Shaping a minibinder for ribosome-binding factor A

This site poses a problem of fit: a binder must cover greasy side chains spread over helices, strands and loops, while accommodating the charged groups and exposed backbone around them. The target is ribosome-binding factor A from Myxococcota, possibly a single domain of it, and the binder is an 81-residue miniprotein with two helices.

Target sequence: MRRTLDLALAEASDERLLGAWVREVLPNPDVGRLRVVVEVGPEVDPDEVLGLLNAAQGHLRAEVAGAIHRKRTPDLMFQVVPRESGAGSREP

Starting binder: SSPPSPSEIIFEYLIQLIKMLYQLEEIALHLLEEKLESSGEDEEEEEEAYAAILEGFFDIFQERQAEMREEFKKLIKEAKQ

Predicted complex (target, then binder):
Amino acid sequence: MRRTLDLALAEASDERLLGAWVREVLPNPDVGRLRVVVEVGPEVDPDEVLGLLNAAQGHLRAEVAGAIHRKRTPDLMFQVVPRESGAGSREP
Amino acid sequence: SSPPSPSEIIFEYLIQLIKMLYQLEEIALHLLEEKLESSGEDEEEEEEAYAAILEGFFDIFQERQAEMREEFKKLIKEAKQ
């Protein structure tokens, strides 16, 4: 358990990650699930932030893996987008 | 008990964002159930009502998000001193 957290902590060393900003929250596509659109600055890799958000959600669920999480924790679907480009791919 | 590192503080920022999103959904589902009890049930109306409730609370969510980000910036500055 601690190894996965240690890897996520090592990847979270960039202060520019505080620029990750929830821009939009939408139903996905039914009640009780959320699609969360997170915007990041141009110097931040969206796939890295997506991985960190998923790791953070997994960490949170594992910490309260007892009865509490089974009924009330929604499954957040993250979509990370760059502030500028709309193409969805990086230059070589 | 060691003080947290900058990377631990940043990861905690992401954790707190997720907790805020869970709180938003919990409030929205609660209000949706109250609305449906007083107006009847319709799945298409349910989805529209849920989306409207989420949108109505999103300004408050973003205001709290901005405040939290400033707080975590301060925590990182303190951790580096």

All structures and outcomes here are computed, and none is measured. Each variant makes one replacement in the incumbent, the best design so far, and displaces it only by being predicted to bind better.

1. What does F58L do to the binder's predicted affinity? Result: It raises it. Phe58, in the second helix, lies along the target strand from Val22 to Val25, whereas leucine only grazes Arg23 and Glu24. The binder's Leu54 now reaches target Val25, and its Phe11 and Glu47 also gain contacts, so losing the ring may let the helices settle more closely. This variant becomes the incumbent.

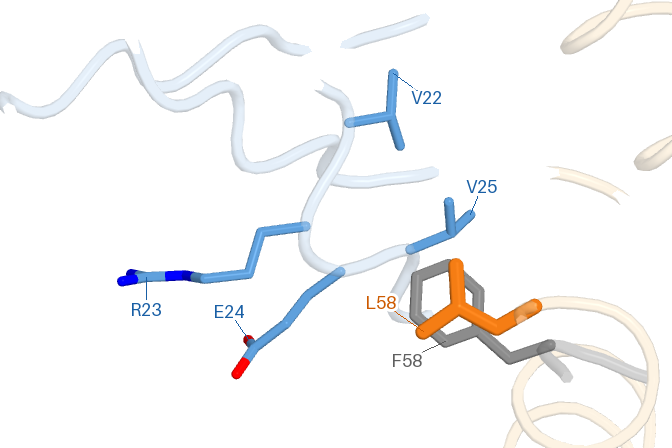
F58L beside target Val22 to Val25, with the old side chain gray, the new one orange and target residues blue. Each close-up shows one of several predicted models, with close polar atoms joined by dashes; a bond that most other predictions lack is treated as absent in the text.

2. Does predicted binding get worse or better with K77R? Result: Most likely neither. Neither lysine nor arginine at this second-helix position keeps a steady contact with the target, and the positive charge is conserved. A new contact between binder Ser7 and target Ser13 brings no evident benefit.

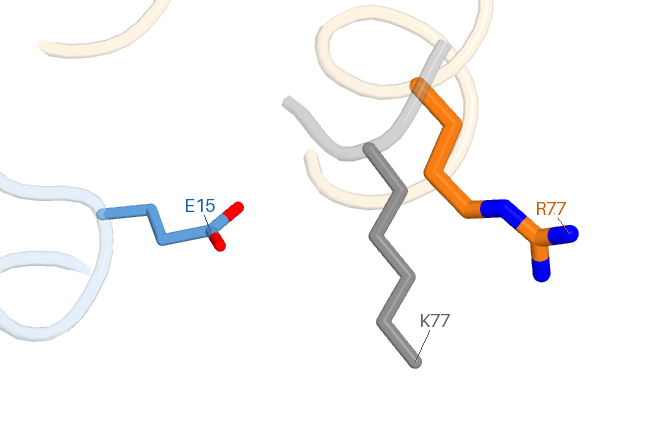
K77R with target Glu15.

3. Is the E25F variant predicted to be a stronger binder than the incumbent, or a weaker one? Result: A weaker one. Glu25, in the first helix, rests against target Leu34. Phenylalanine keeps that contact and adds Pro74, while the binder's Tyr22 loses its hydrogen bond to target Gln57. The contacts do not settle the cause, but a rigid ring may fit here less well than flexible, polar glutamate.

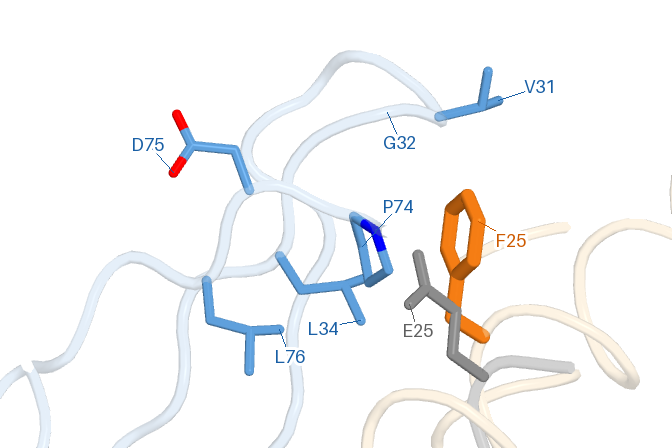
E25F with target Val31, Gly32, Leu34 and Pro74 to Leu76.

4. Would you expect Y22V to help the binder engage the target? Result: No, predicted engagement seems unaffected. Tyr22, in the first helix, hydrogen-bonds to target Gln57 and covers Leu60, Pro74 and Leu76; valine reaches only Pro74. Gains elsewhere, including binder Leu21 against target Phe78, may compensate. Tyrosine stays, though it appears dispensable.

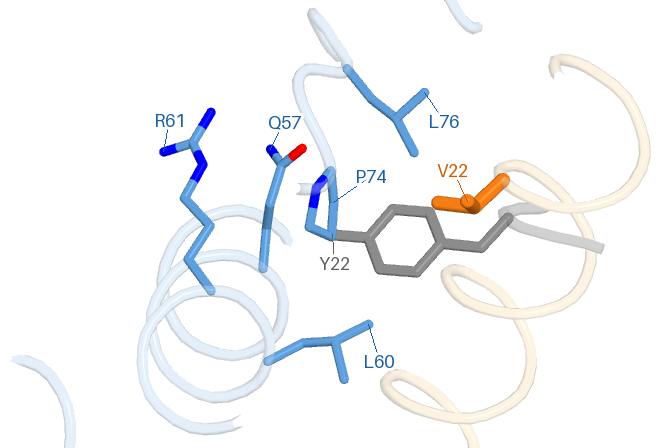
Y22V with target Gln57, Leu60, Arg61, Pro74 and Leu76.

5. Does E47Y weaken predicted binding? Result: No, it is essentially unchanged. Glu47, in the second helix, leans on target Pro27. Tyrosine does the same and adds a hydrogen bond to that proline's backbone. An exposed hydrogen bond competes with water, which may be why it earns so little.

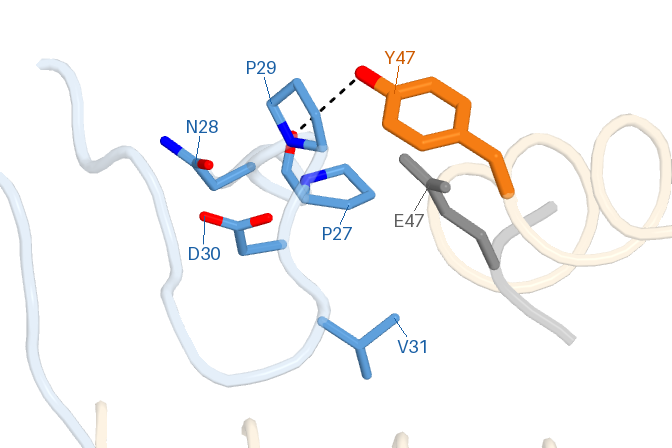
E47Y beside target Pro27 to Val31.

6. Does L21W improve or worsen predicted binding? Result: It worsens it greatly. Leu21, in the first helix, sits against target Val22, Val36 and Leu76. Tryptophan keeps these and adds Phe78, but binder Glu46 and Tyr50 lose target Val31, and Glu47 loses Pro27. The bulky ring probably props the binder away from that edge of the site.

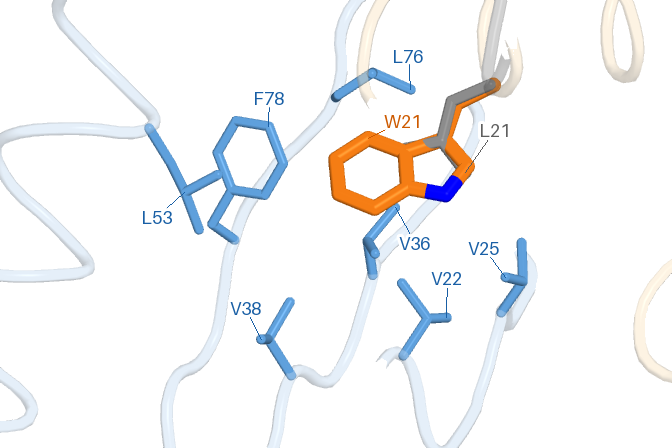
L21W among target Val22, Val36, Leu76, Phe78 and their neighbors.

7. What does I10V do to predicted affinity? Result: It lowers it sharply. Ile10, in the first helix, touches target Asp14, Leu17 and Leu18. With valine the binder shifts, and this position meets Leu17, Ala20 and Val44 instead. Binder Phe11, Ile15 and Leu24 each lose a contact, suggesting that in this incumbent one methyl group helps hold the helix in place.

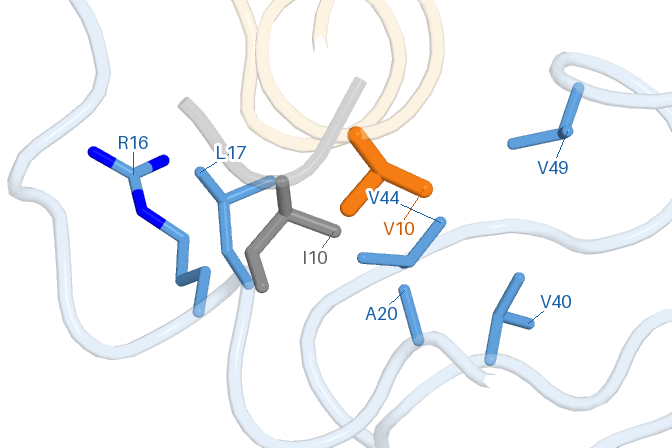
I10V with target Leu17, Ala20, Val44 and nearby residues, the old binder laid onto the new pose.

8. Is binding expected to get worse or better with L17P? Result: Much worse, most likely. The binder's Leu17 lies midway along the first helix, against target Val22. With proline, no reliable binding arrangement emerges. Proline lacks the amide hydrogen a helix needs and probably distorts this one.

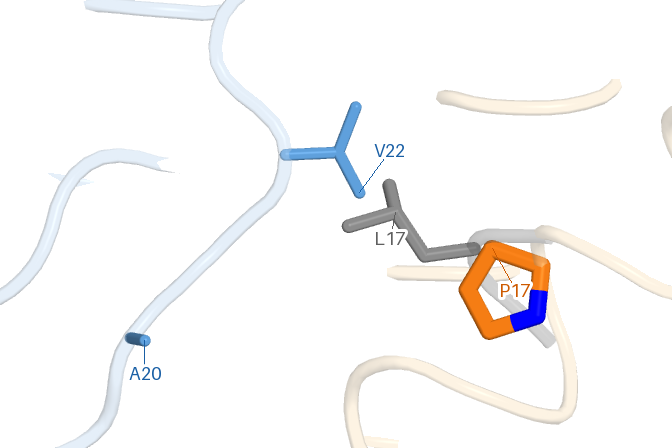
L17P with target Ala20 and Val22.

9. Which better describes R69E in the predictions, a stronger binder or a weaker one? Result: Neither; it is about equivalent. Arg69, in the second helix, touches target Leu18, hydrogen-bonds to its backbone and forms a salt bridge with Glu91. Glutamate keeps the Leu18 contact, loses the hydrogen bond and pairs with Arg90 instead. The target's tail offers both charges, which may explain the tolerance.

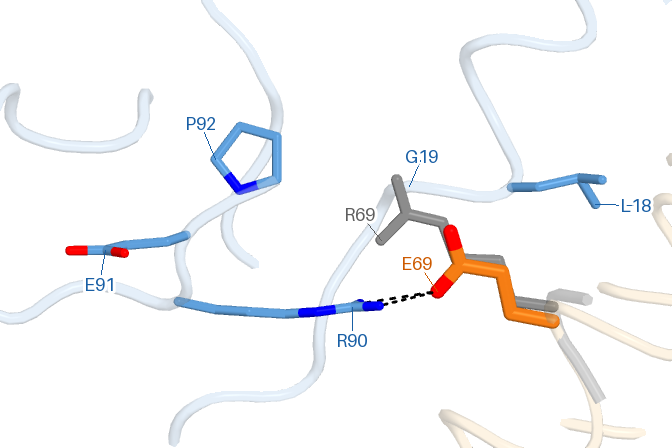
R69E with target Leu18, Gly19 and Arg90 to Pro92.

10. Would you expect L14F to help the binder engage the target? Result: Yes, it is predicted to help. Leu14, in the first helix, contacts target Leu52 and Leu53. Phenylalanine keeps both and extends to Leu17, Ala20 and Val49, apparently filling a hydrophobic hollow that leucine leaves partly empty. Elsewhere, binder Gln65 gains a hydrogen bond to the backbone of target Ala20, and Tyr22 loses its bond to Gln57. The incumbent now carries F58L/L14F.

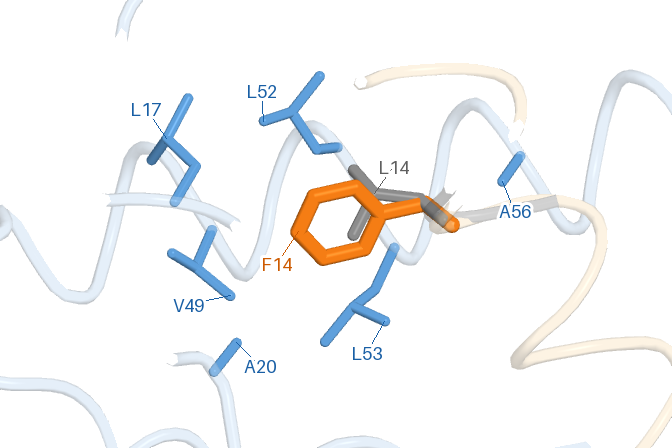
L14F among target Leu17, Ala20, Val49, Leu52, Leu53 and Ala56.

11. Does E47P make this a weaker binder in the predictions? Result: No, predicted binding holds steady. Glutamate rests on target Pro27, while proline merely brushes Pro27 and Pro29. That contact seems to contribute little, and this early part of the second helix apparently accommodates proline.

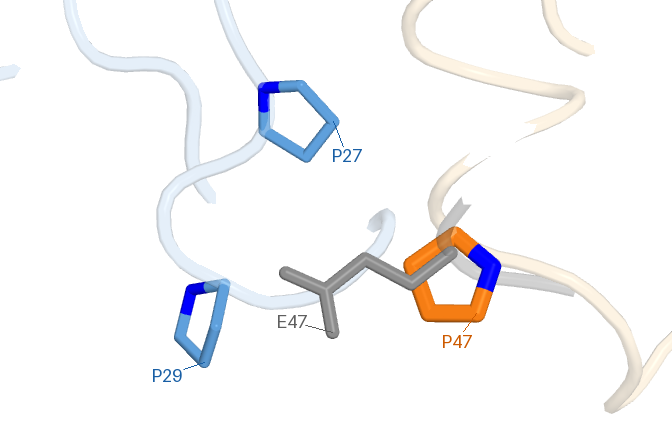
E47P with target Pro27 and Pro29.

12. Does I10V, now made alongside Phe14, improve or worsen predicted binding? Result: Neither; it looks neutral. Isoleucine touches target Ser13, Asp14 and Leu17, and valine keeps only Leu17. The same replacement was very costly in the presence of binder Leu14. Phe14, one turn along the helix, plausibly anchors this end well enough to make the methyl group expendable.

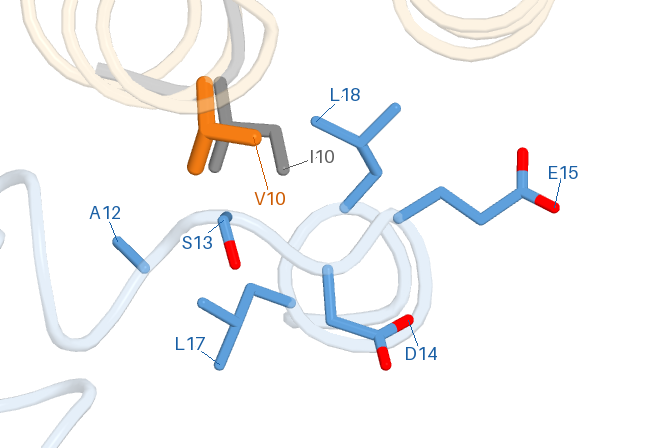
I10V beside target Ala12 to Glu15, Leu17 and Leu18.

13. What does Y50F do to predicted affinity? Result: It lowers it substantially. Tyr50, in the second helix, lies against target Pro27, Val31 and Leu34. Phenylalanine holds no steady contact, and binder Glu46 also loses Val31. Only a hydroxyl is removed, and it has no identified hydrogen bond to the target, so the contacts leave its role unexplained.

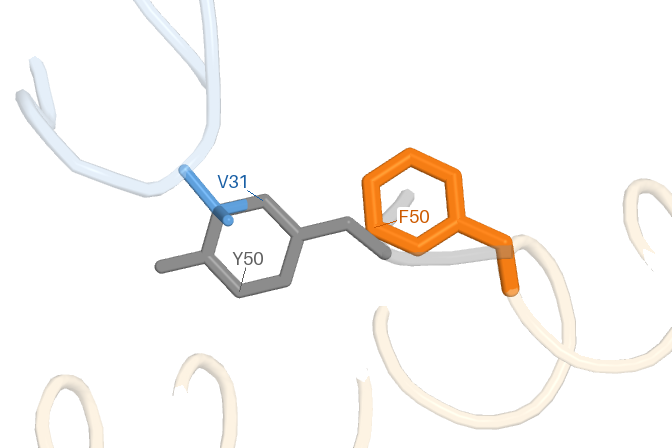
Y50F with target Val31, the old binder laid onto the new pose.

14. Does predicted binding get worse or better with I10L? Result: Most likely neither. Leucine keeps target Leu17 and trades Ser13 and Asp14 for Leu18. With Phe14 present, this first-helix position seems to accept differently shaped aliphatic side chains, and isoleucine stays.

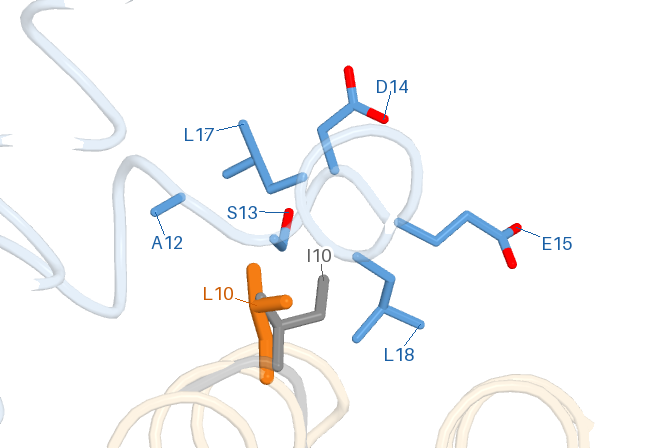
I10L beside target Ala12 to Glu15, Leu17 and Leu18.

15. Is E8Q expected to give a stronger binder or a weaker one? Result: Neither; the two are about level. Neither glutamate nor glutamine steadily touches the target from this spot early in the first helix, so the charge probably matters little. Binder Phe72 loses target Leu18 without apparent cost.

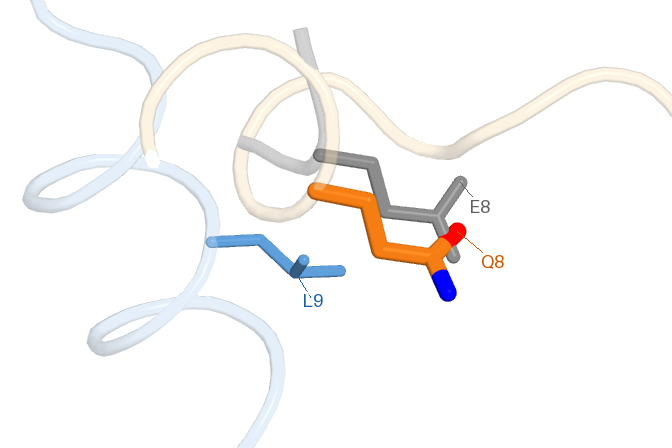
E8Q with target Leu9.

16. Would you expect A66G to help engagement? Result: No, the prediction hardly moves. Ala66, in the second helix, sets its methyl group against target Trp21, which glycine scarcely reaches. Binder Gln62 and Gln65 also lie against that ring and may cover it adequately.

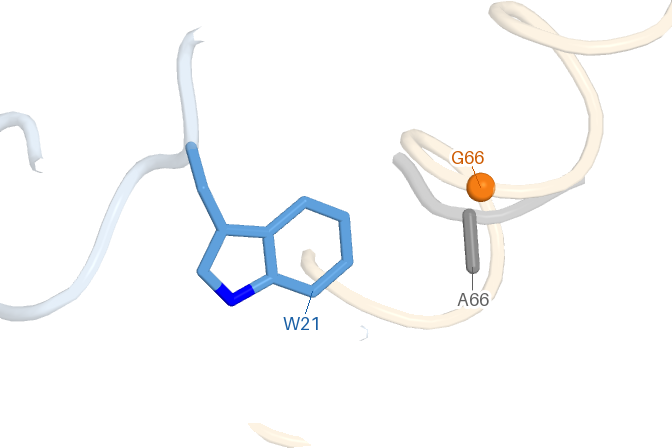
A66G with target Trp21.

17. Does E47K weaken predicted binding? Result: Yes, severely. Glutamate contacts target Pro27, but with lysine the binder finds no dependable position on the target. Tyrosine and proline were tolerated, so losing the negative charge is an unlikely explanation. Adding a positive one may be the trouble, though no contact shows why.

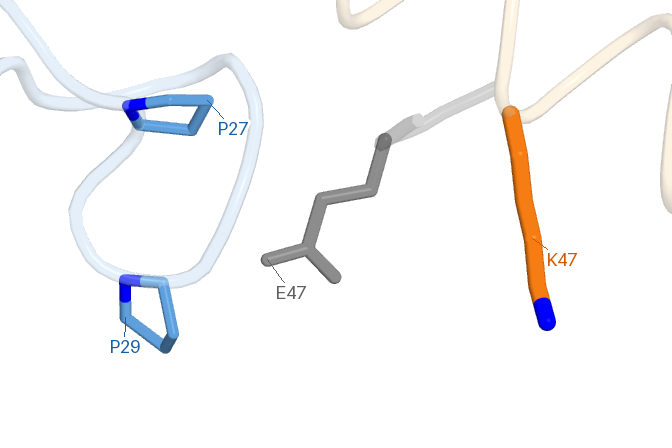
E47K with target Pro27 and Pro29, the variant laid onto the earlier design's pose.

18. Does K73Q improve or worsen predicted binding? Result: Neither; it appears neutral. Lys73, in the second helix, only skims target Leu18. Glutamine settles against it, but binder Phe72 lets go, so one contact seems simply to stand in for another.

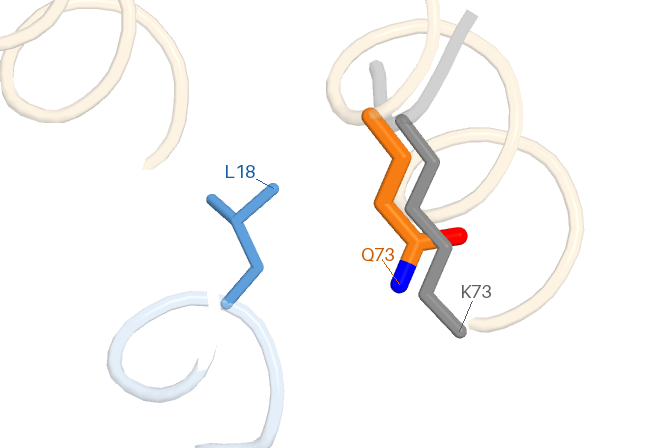
K73Q with target Leu18.

19. What does P6I do to predicted affinity? Result: Nothing meaningful. Neither proline nor isoleucine, at the start of the first helix, makes a lasting contact with the target. The added hydrophobic surface apparently has nothing to bury itself against.

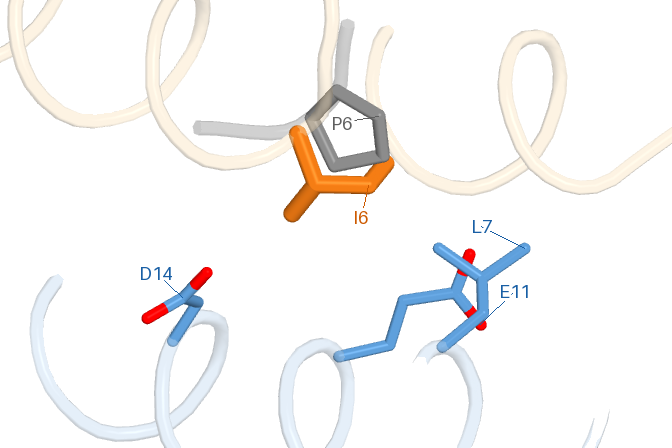
P6I with target Leu7, Glu11 and Asp14.

The best design overall is F58L/L14F, which has a confidently modelled interface and is predicted to bind better than the starting binder.

Final binder: SSPPSPSEIIFEYFIQLIKMLYQLEEIALHLLEEKLESSGEDEEEEEEAYAAILEGFLDIFQERQAEMREEFKKLIKEAKQ

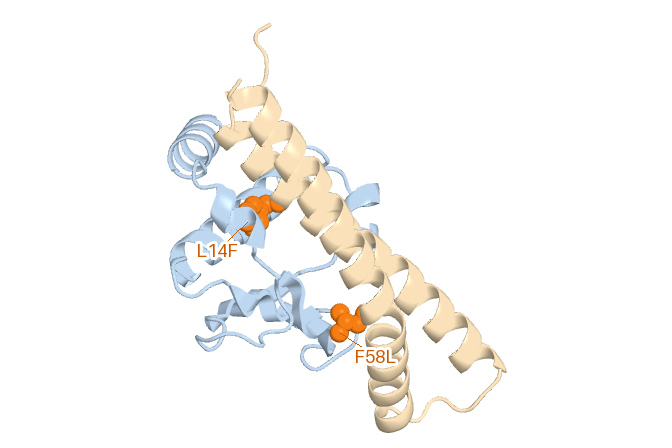
The whole final complex, with the target pale blue, the binder pale orange and the side chains that differ from the start as orange spheres.

What does this target want from a binder? The predictions favor an unbroken first helix with hydrophobic side chains sized to their sites. Position 14 does better with phenylalanine, reaching target Leu17, Ala20, Val49, Leu52 and Leu53. Position 21 prefers leucine to tryptophan against target Val36, Leu76 and Phe78, and binder Leu17 covers target Val22. Isoleucine is the safest choice at position 10, although valine and leucine serve once Phe14 is present. Binder Phe11, Ile15 and Ile18 complete this face around target Ala56, but their preferences are untested.

On the second helix, the predictions favor tyrosine at position 50, against target Pro27, Val31 and Leu34, and leucine over phenylalanine at 58. Binder Gln62 and Gln65, also untested, hydrogen-bond to the target backbone at Ala20 and Val22. The replacements tried at 6, 8, 22, 66, 69, 73 and 77 make little difference. The predictions argue against proline at 17, tryptophan at 21, phenylalanine at 25 or 50, and lysine at 47. Extra bulk appears to pay only where the target has room for it.